Swapping side chains on a nanobody against UPF0102 protein DCY48_03670

An arginine stands on a helix at one side of this site, a long, positively charged side chain with a phenylalanine and an alanine for neighbors. Beside it lie strands rich in hydrophobic residues and loops that carry several charges. The surface belongs to UPF0102 protein DCY48_03670 from the Parcubacteria group, and the binder is a nanobody of 117 residues. All the structures and binding effects described here come from computer prediction, with no laboratory measurement behind them.

The target sequence, which may be one domain of the protein: MPQTKKRRFGDWGEEQAVLFLLQKGYHIIERNYRIRSGEIDIIARHAKPHFGGTLCFIEVKTRQHAKEKGTAEWATGAEKRKRIFRTARHYCMQHTIDIDRTPIQFEQVSVYVSSQGRTLCVLLVLPLDEKKEYGGR

The starting nanobody: EVQLVESGGGLVQPGGSLRLSCVGSGRNIGDYRMGWYRQAPGQEPEFLARINVLDGTSYADSVKGRFTISRDLAKSTVYLQMDYLKPEDTAVYYCNAKRAGYEREAWGQGTQVTVSS

Co-folded model of the target and the binder:
């Protein structure tokens, strides 16, 4: 009988992301929200500098190689972004959230593990043009 | 503050098509609900279409099926594709942006669309 040794590395990564987000002041509302055509790993609220409370839709990516520099993780592919938007709209309809009156952000947490078991989490905000608008040039 | 500039208006024959563009500057339009309105002389502004920050769209009944709102965040631009144009579509068309949590709305200066035989 083949025993799948598979412990979801992704499940571990999501737990690390939750701990990281809690340390950053996020309030976790729901995890693993799914519809037939999409899913969102973490839904949370956070008091952002520009808004009182922002509804955040968060993807978690777990990585075993902390040396993958230069990977543009915040440049999520168009197909994945479309799926996330659709799923987020469904969440808002289901919970009677007025999209036009609710500050909303999409974010990605990349969870890196070193060979020594240390965890590094990197938060990216999507689809903002922060790299283009930062510096004002 | 986002600044909005419309373009793409002009003279078109009945049954024709136009695509309006609205370029936003100063801030990323992705944070804004974007919309299109029109106003003919002596009339109140009429809502046409809107697209929210999650790409959800809605349309006025008068244009549903003929007009399509879309956006390109990389170009900071929202579009109104207008098909099967009629003389009663003649108006100045305005782009609008509203940010959640703020009451102020940004408006462009408008672009004239004229549909005549």
């Amino acid at each position: 009988m083949p025993q799948t040794k598979k412990r979801r590395f992704g499940d571990w990564g999501e737990e690390q992301a939750v701990l990281f987000l809690l340390q950053k002041g996020y309030h976790i509302i729901e995890r693993n929200y799914r519809i037939r055509s999409g899913e969102i790993d973490i839904i949370a609220r956070h008091a952002k500098p520009h808004f009182g409370g922002t509804l955040c839709f968060i993807e978690v990516k777990t990585r075993q190689h902390a040396k993958e520099k230069g990977t543009a993780e915040w440049a999520t592919g168009a197909e994945k972004r479309k799926r996330i938007f659709r799923t987020a709209r469904h969440y808002c309809m289901q919970h009677t959230i007025d999209i036009d009156r609710t500050p909303i952000q999409f974010e990605q947490v990349s969870v890196y593990v070193s060979s020594q078991g240390r965890t590094l989490c990197v938060l990216l905000v999507l689809p903002l043009d922060e790299k283009k608008e930062y510096g004002g040039r | 503050e986002v600044q909005l500039v419309e373009s793409g208006g002009g003279l078109v024959q009945p049954g024709g098509s136009l695509r309006l563009s609205c370029v936003g500057s100063g801030r990323n339009i992705g944070d804004y609900r974007m919309g299109w309105y029109r106003q003919a002389p002596g009339q109140e502004p009429e809502f046409l279409a809107r697209i929210n920050v999650l790409d959800g769209t809605s349309y006025a009944d008068s244009v549903k099926g003929r007009f399509t709102i879309s956006r390109d965040l990389a170009k900071s631009t929202v579009y109104l594709q207008m098909d099967y144009l009629k003389p009663e579509d003649t108006a100045v068309y305005y782009c609008n942006a509203k940010r959640a949590g703020y009451e102020r709305e940004a408006w462009g200066q408008g672009t004239q669309v004229t549909v005549s035989s």

Residues are numbered sequentially along each chain, without an antibody numbering scheme. In the starting model, the nanobody's CDR2 loop lays L54 among target A88, R89, I99, I104 and F106, with N52, V53 and D55 alongside. In CDR1, R33 forms a salt bridge with target D100, and N28 hydrogen bonds to target D129. A100 in CDR3 rests against target R101, T102 and P103. A script chooses the swaps, and each variant is built on the running best and compared with it.

D31Y, in CDR1, is predicted to bind more tightly than the starting design. The aspartate only grazes target L128. The tyrosine lies against target I104, Q105 and L128 and forms hydrogen bonds with the backbone of F106 and L126. Tyrosine probably suits this spot because its ring can cover greasy side chains while its hydroxyl reaches exposed backbone groups. The nanobody's R33 loses its salt bridge to target D100, but the variant comes out ahead anyway and becomes the running best.

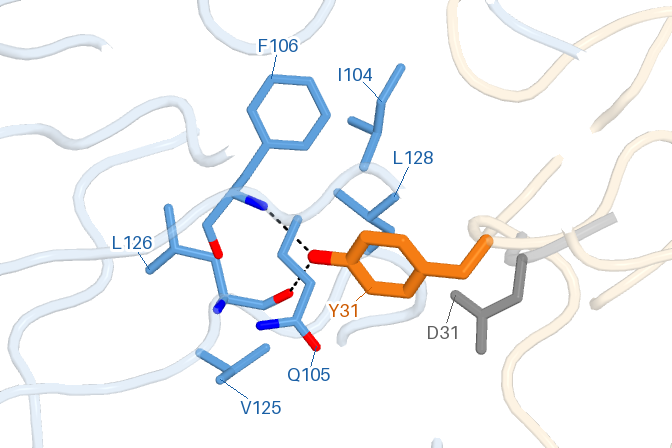
D31Y is shown near target I104, Q105, F106, L126 and L128, with the old side chain in gray, the new one in orange and the target's residues in blue. Dashes in these pictures mark polar contacts in a single prediction; some don't hold up in repeat predictions, and the text doesn't count them.

V53I, in CDR2, is predicted to be tolerated, ranking about level with the running best. Valine sits at the fringe of target F85, I99 and I104, and the slightly longer isoleucine settles against I104. Meanwhile the nanobody's Y31 loses its own contact with I104, and D55 comes away from target F85. The gain and losses may simply cancel, and valine stays.

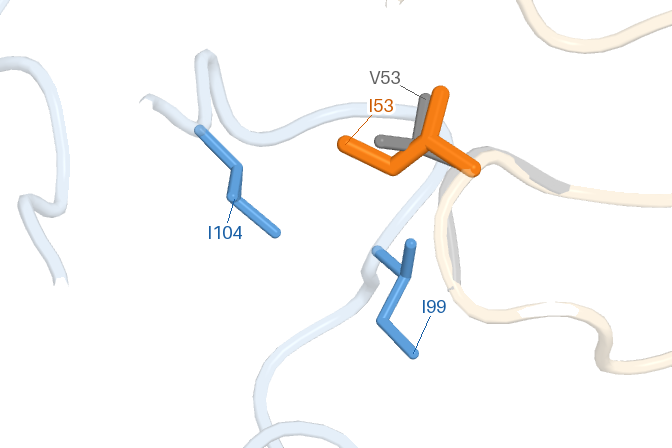
V53I is shown beside target I99 and I104.

N52Y/R99V, a pair of swaps in CDR2 and CDR3, is expected to be a far weaker binder. In the running best, N52 touches target I99 and the nanobody's R99 leans on target F51. With both replaced, the prediction cannot place the nanobody reliably, so there are no new contacts to read. An aromatic ring may crowd position 52, or a short valine may fall short of F51. Neither swap is kept.

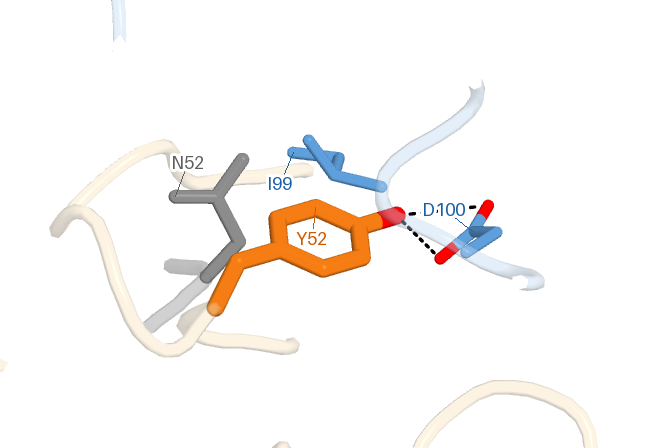
The N52Y swap is shown with target I99 and D100.

N52H/L54M, both in CDR2, ranks far worse too. L54 normally nestles among the hydrophobic side chains between the target's helix and strand, with a backbone hydrogen bond to target R89. Methionine is also hydrophobic, but it is unbranched and more flexible, and histidine brings a ring to the spot beside target I99. No trustworthy complex emerges, and the loss cannot be assigned to either swap. The running best is unchanged.

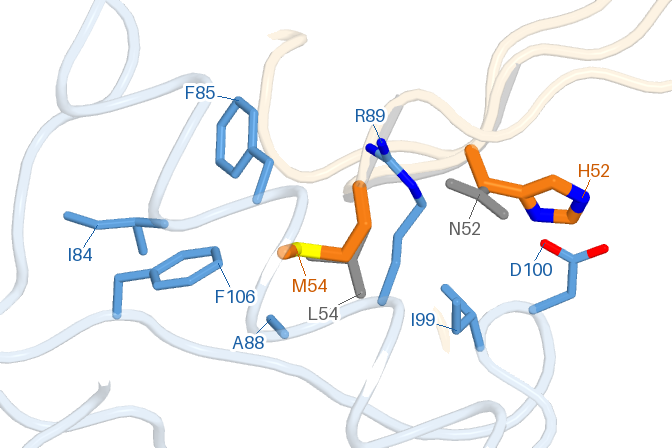
L54M and N52H are laid onto the earlier design's pose, near target F85, A88, R89, I99, D100 and F106.

G56E/A100Y is predicted to be highly damaging. G56 in CDR2 skims target R89, while A100 in CDR3 fits against the target loop at R101, T102 and P103. A glutamate near an arginine looks attractive on paper, but the variant has no dependable binding arrangement. Both swaps put a much larger residue in place of a tiny one, so lack of room is a plausible cause at either position. The pair is dropped.

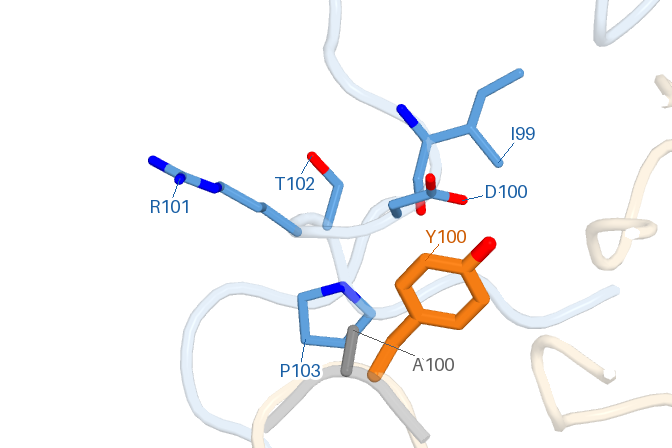
A100Y is laid onto the earlier design's pose, against the target stretch from I99 to P103.

R33T/R50P, in CDR1 and CDR2, is expected to hurt badly. Both nanobody arginines lie near target D100, R33 in direct contact and R50 at the edge of reach. The swaps strip positive charge from around that aspartate, and proline may also disturb the strand leading into CDR2, since it has no backbone NH to donate. The model finds no convincing placement to test these ideas against, and both arginines stay.

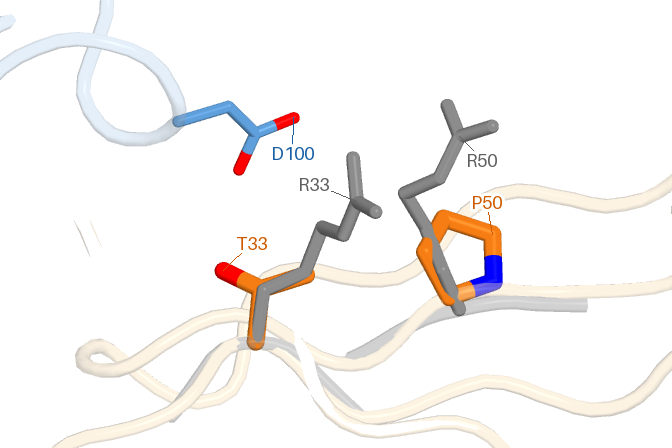
R33T and R50P are laid onto the earlier design's pose beside target D100.

N52W, on its own in CDR2, is predicted to bind more weakly. Tryptophan keeps the asparagine's contact with target I99 and adds contact and a hydrogen bond with D100. The nanobody's R33 even recovers its salt bridge, while L54 gains target F85 and loses I99. Those additions do not explain a worse result. One possibility is that the bulky ring unsettles the fit of L54, and the swap is not carried forward.

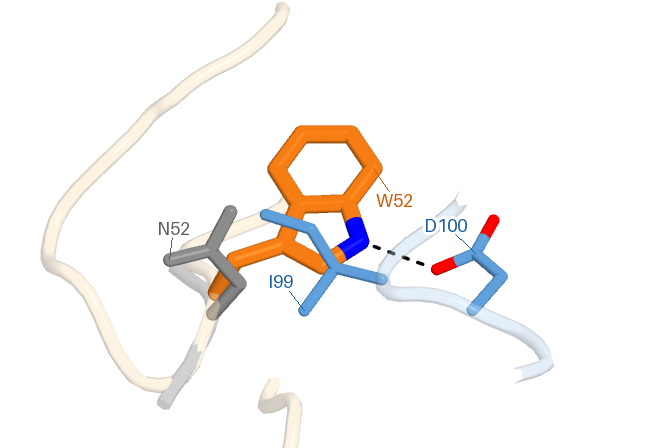
N52W is shown next to target I99 and D100.

D55V, also in CDR2, ranks worse than the running best. The aspartate rests against target F85, whereas valine only brushes F85 and R89. A new contact between the nanobody's N28 and target L128 does not make up for it. A greasy residue might seem the natural partner for a phenylalanine, but negative charge may be useful this near R89, and aspartate often suits tight turns better than valine does. D55 remains.

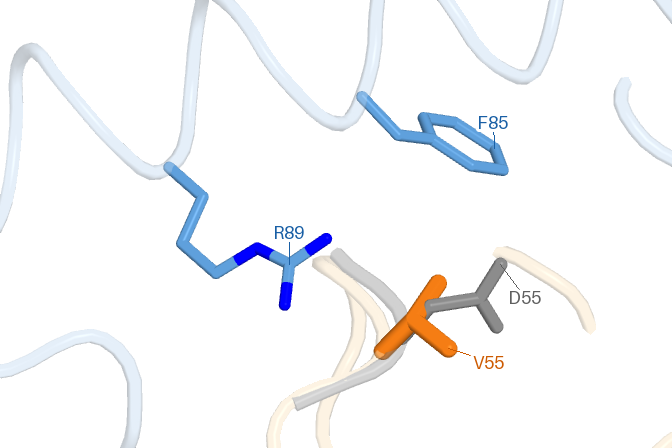
D55V is shown with target F85 and R89.

V53Q is expected to be a weaker binder. Glutamine reaches from CDR2 to target I99, touching it and hydrogen bonding to its backbone, while the nanobody's Y31 loses contact with target I104. That same contact goes missing with the tolerated V53I, so it is unlikely to be the whole story. More likely, a polar amide pays a price for giving up water in these hydrophobic surroundings. The running best keeps its valine.

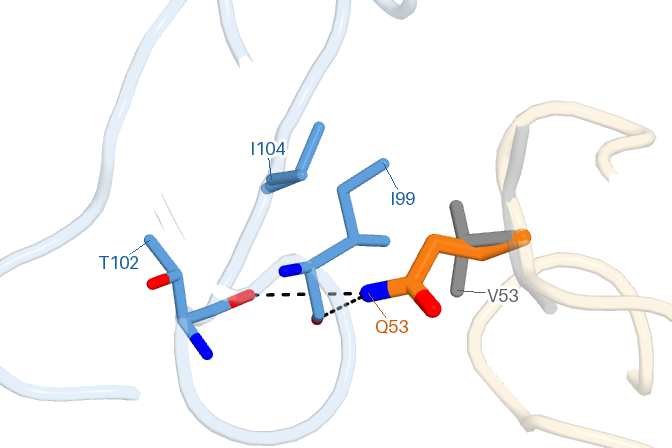
V53Q is shown among target I99, T102 and I104.

With Y102R/E103S, in CDR3, predicted binding is essentially unchanged. Arginine lies against target F51 as the tyrosine does, which is reasonable because its flat guanidinium group and long stem can both rest on an aromatic ring. Neither glutamate nor serine at nanobody position 103 makes lasting contact. This edge of the interface seems forgiving, but the swaps bring no gain and are left behind.

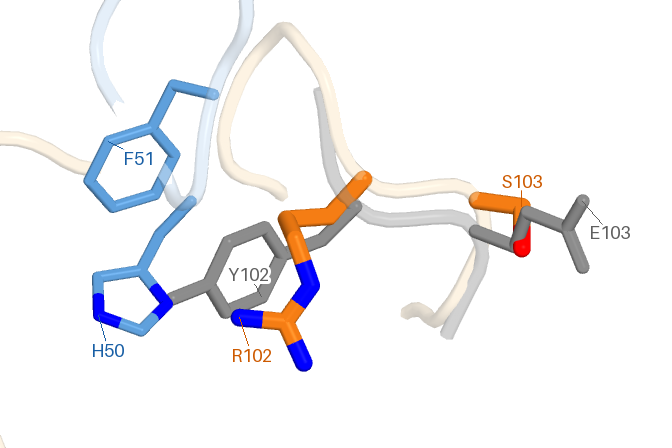
Y102R and E103S are shown near target H50 and F51.

Y31R/L54N, spanning CDR1 and CDR2, is predicted to be severely damaging. It replaces the tyrosine that lies along target I104, Q105 and L128 and the leucine tucked between target A88, I99 and F106. Charged and polar side chains are probably poor substitutes on such greasy surfaces. The complex can no longer be modelled with confidence, the share owed to each swap is unknown, and both are discarded.

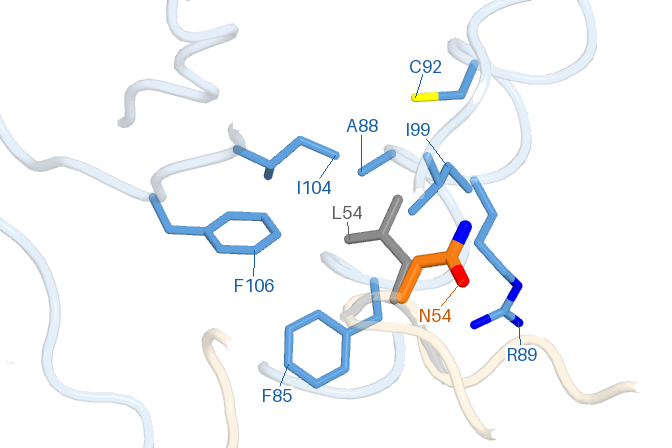
L54N is laid onto the earlier design's pose, among target F85, A88, R89, I99, I104 and F106.

G30D/R99G ranks far worse. G30 in CDR1 has only a glancing contact with target L128, and the nanobody's R99 in CDR3 lies against target F51. The swaps put a charge next to the leucine, remove the side chain that meets F51, and probably alter the flexibility of both loops. The prediction settles on no reliable pose that could separate these effects, so the running best stands.

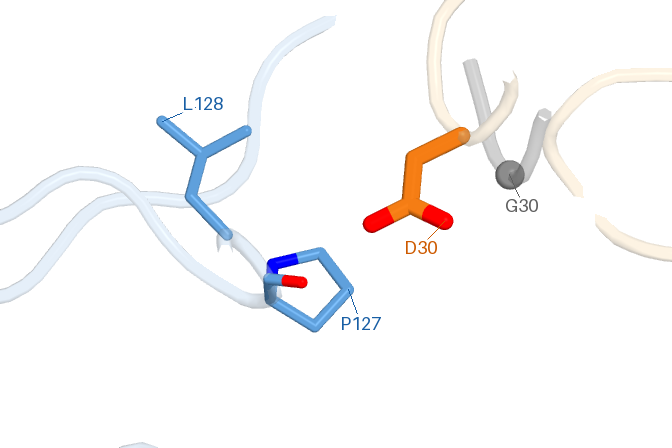
The G30D swap is shown near target P127 and L128.

M34R/N52D, in CDR1 and CDR2, is predicted to be advantageous. D52 keeps the asparagine's contact with target I99 and adds a salt bridge to target R89, supplying a complementary charge with almost no change in size. Around it, the nanobody's R33 regains its salt bridge to target D100, I29 meets target D129, and L54 meets target F85. Position 34 has no persistent target contact as methionine or arginine. D52 is therefore the easier explanation, though no variant isolates it and R34 could act indirectly. Both swaps join Y31 in the new running best.

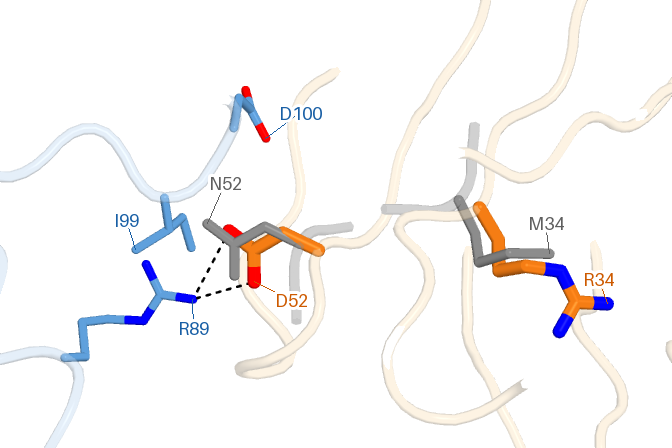
N52D and M34R are shown with target R89, I99 and D100.

Y31T, in CDR1, is expected to be a much weaker binder. In the running best the tyrosine spans target I104, Q105, F106 and L128 and hydrogen bonds to the backbone of F106 and L126. Threonine keeps only the contact with Q105. The nanobody shifts, and its I29, R33 and L54 lose their contacts with target D129, D100 and F85, respectively. A hydroxyl on a short side chain apparently cannot replace one at the end of a ring, and Y31 stays.

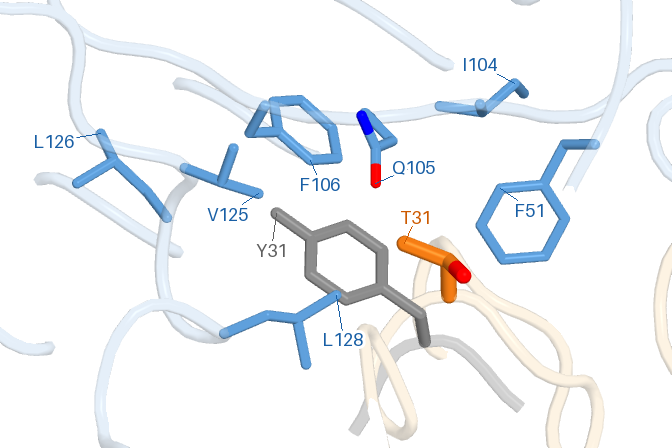
Y31T is shown near target I104, Q105, F106, L126 and L128.

D52Y/A100T, in CDR2 and CDR3, is predicted to bind far more weakly. Tyrosine touches target I99 and D100 and hydrogen bonds to D100, but the salt bridge to R89 is gone. Threonine keeps the alanine's contacts with target R101 to P103 and adds a hydrogen bond to the backbone of D100. Elsewhere the nanobody's L54 gains target I104, while Y31 loses F106 and R33 loses contact with D100. The new hydrogen bonds seem a poor trade for the charge pair, although either swap could be responsible. Neither is adopted.

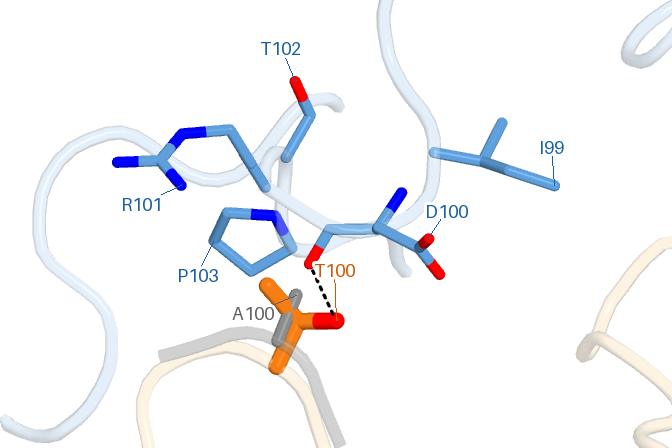
The A100T swap is shown against target I99, D100, R101, T102 and P103.

Y31D/L54F, in CDR1 and CDR2, is expected to hurt. Aspartate touches only target Q105, giving up the tyrosine's backbone hydrogen bonds. Phenylalanine covers the leucine's partners and extends to target F57, C92 and I104, but the backbone hydrogen bond to R89 disappears. The nanobody shifts, bringing R27 and N28 to target H50 and F51. Its R33 leaves target D100, and its A100 trades target P103 for D100. Losing the tyrosine fits the earlier results at position 31, while the effect of phenylalanine alone remains unknown. The variant is set aside.

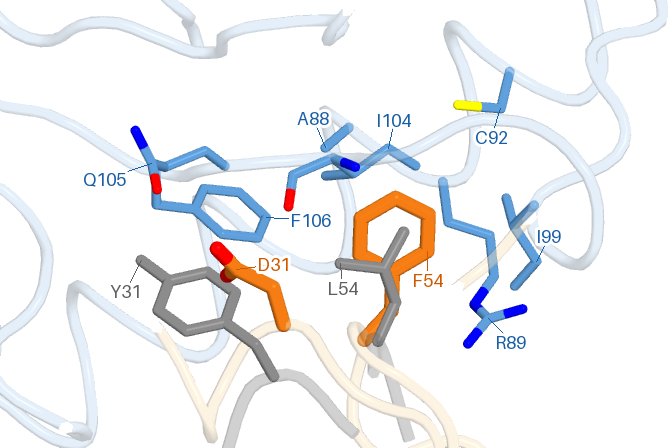
L54F and Y31D are shown with target A88, R89, C92, I99, I104, Q105 and F106.

The best design overall is D31Y/M34R/N52D, which ranks far better than the start and has a confidently predicted interface. Alongside its main CDR1 and CDR2 contacts, its framework residue L73 touches target F85 and L128, and its R99 hydrogen bonds to target Q105.

The final sequence: EVQLVESGGGLVQPGGSLRLSCVGSGRNIGYYRRGWYRQAPGQEPEFLARIDVLDGTSYADSVKGRFTISRDLAKSTVYLQMDYLKPEDTAVYYCNAKRAGYEREAWGQGTQVTVSS

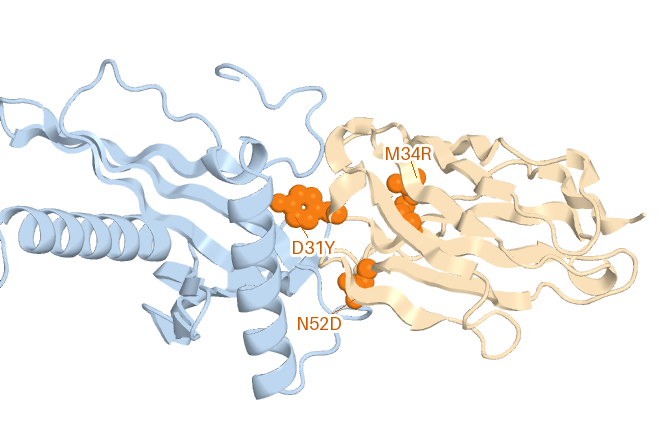
The whole final complex is shown with the target in pale blue, the binder in pale orange and the side chains that differ from the start as orange spheres.

Against this target, the predictions most clearly favor a tyrosine at binder position 31, covering target I104 to F106 and L128 while hydrogen bonding to the backbone. They favor a leucine at 54 among target F85, A88, I99 and F106, though its replacements were only tried in pairs. Next to it, the best model has an aspartate at 52 paired with target R89, accompanied by R34, and an arginine at 33 paired with target D100. Valine or isoleucine suits binder position 53, aspartate does better than valine at 55, and the small alanine at 100 is the safest choice against the target's R101 to P103 loop. The binder's R99 is best left in place by target F51, while position 102 appears to accept tyrosine or arginine.

The predictions argue against short polar residues at binder position 31, rings at 52 and glutamine at 53. They also caution against trusting an added hydrogen bond by itself, since several variants gain one and still rank worse.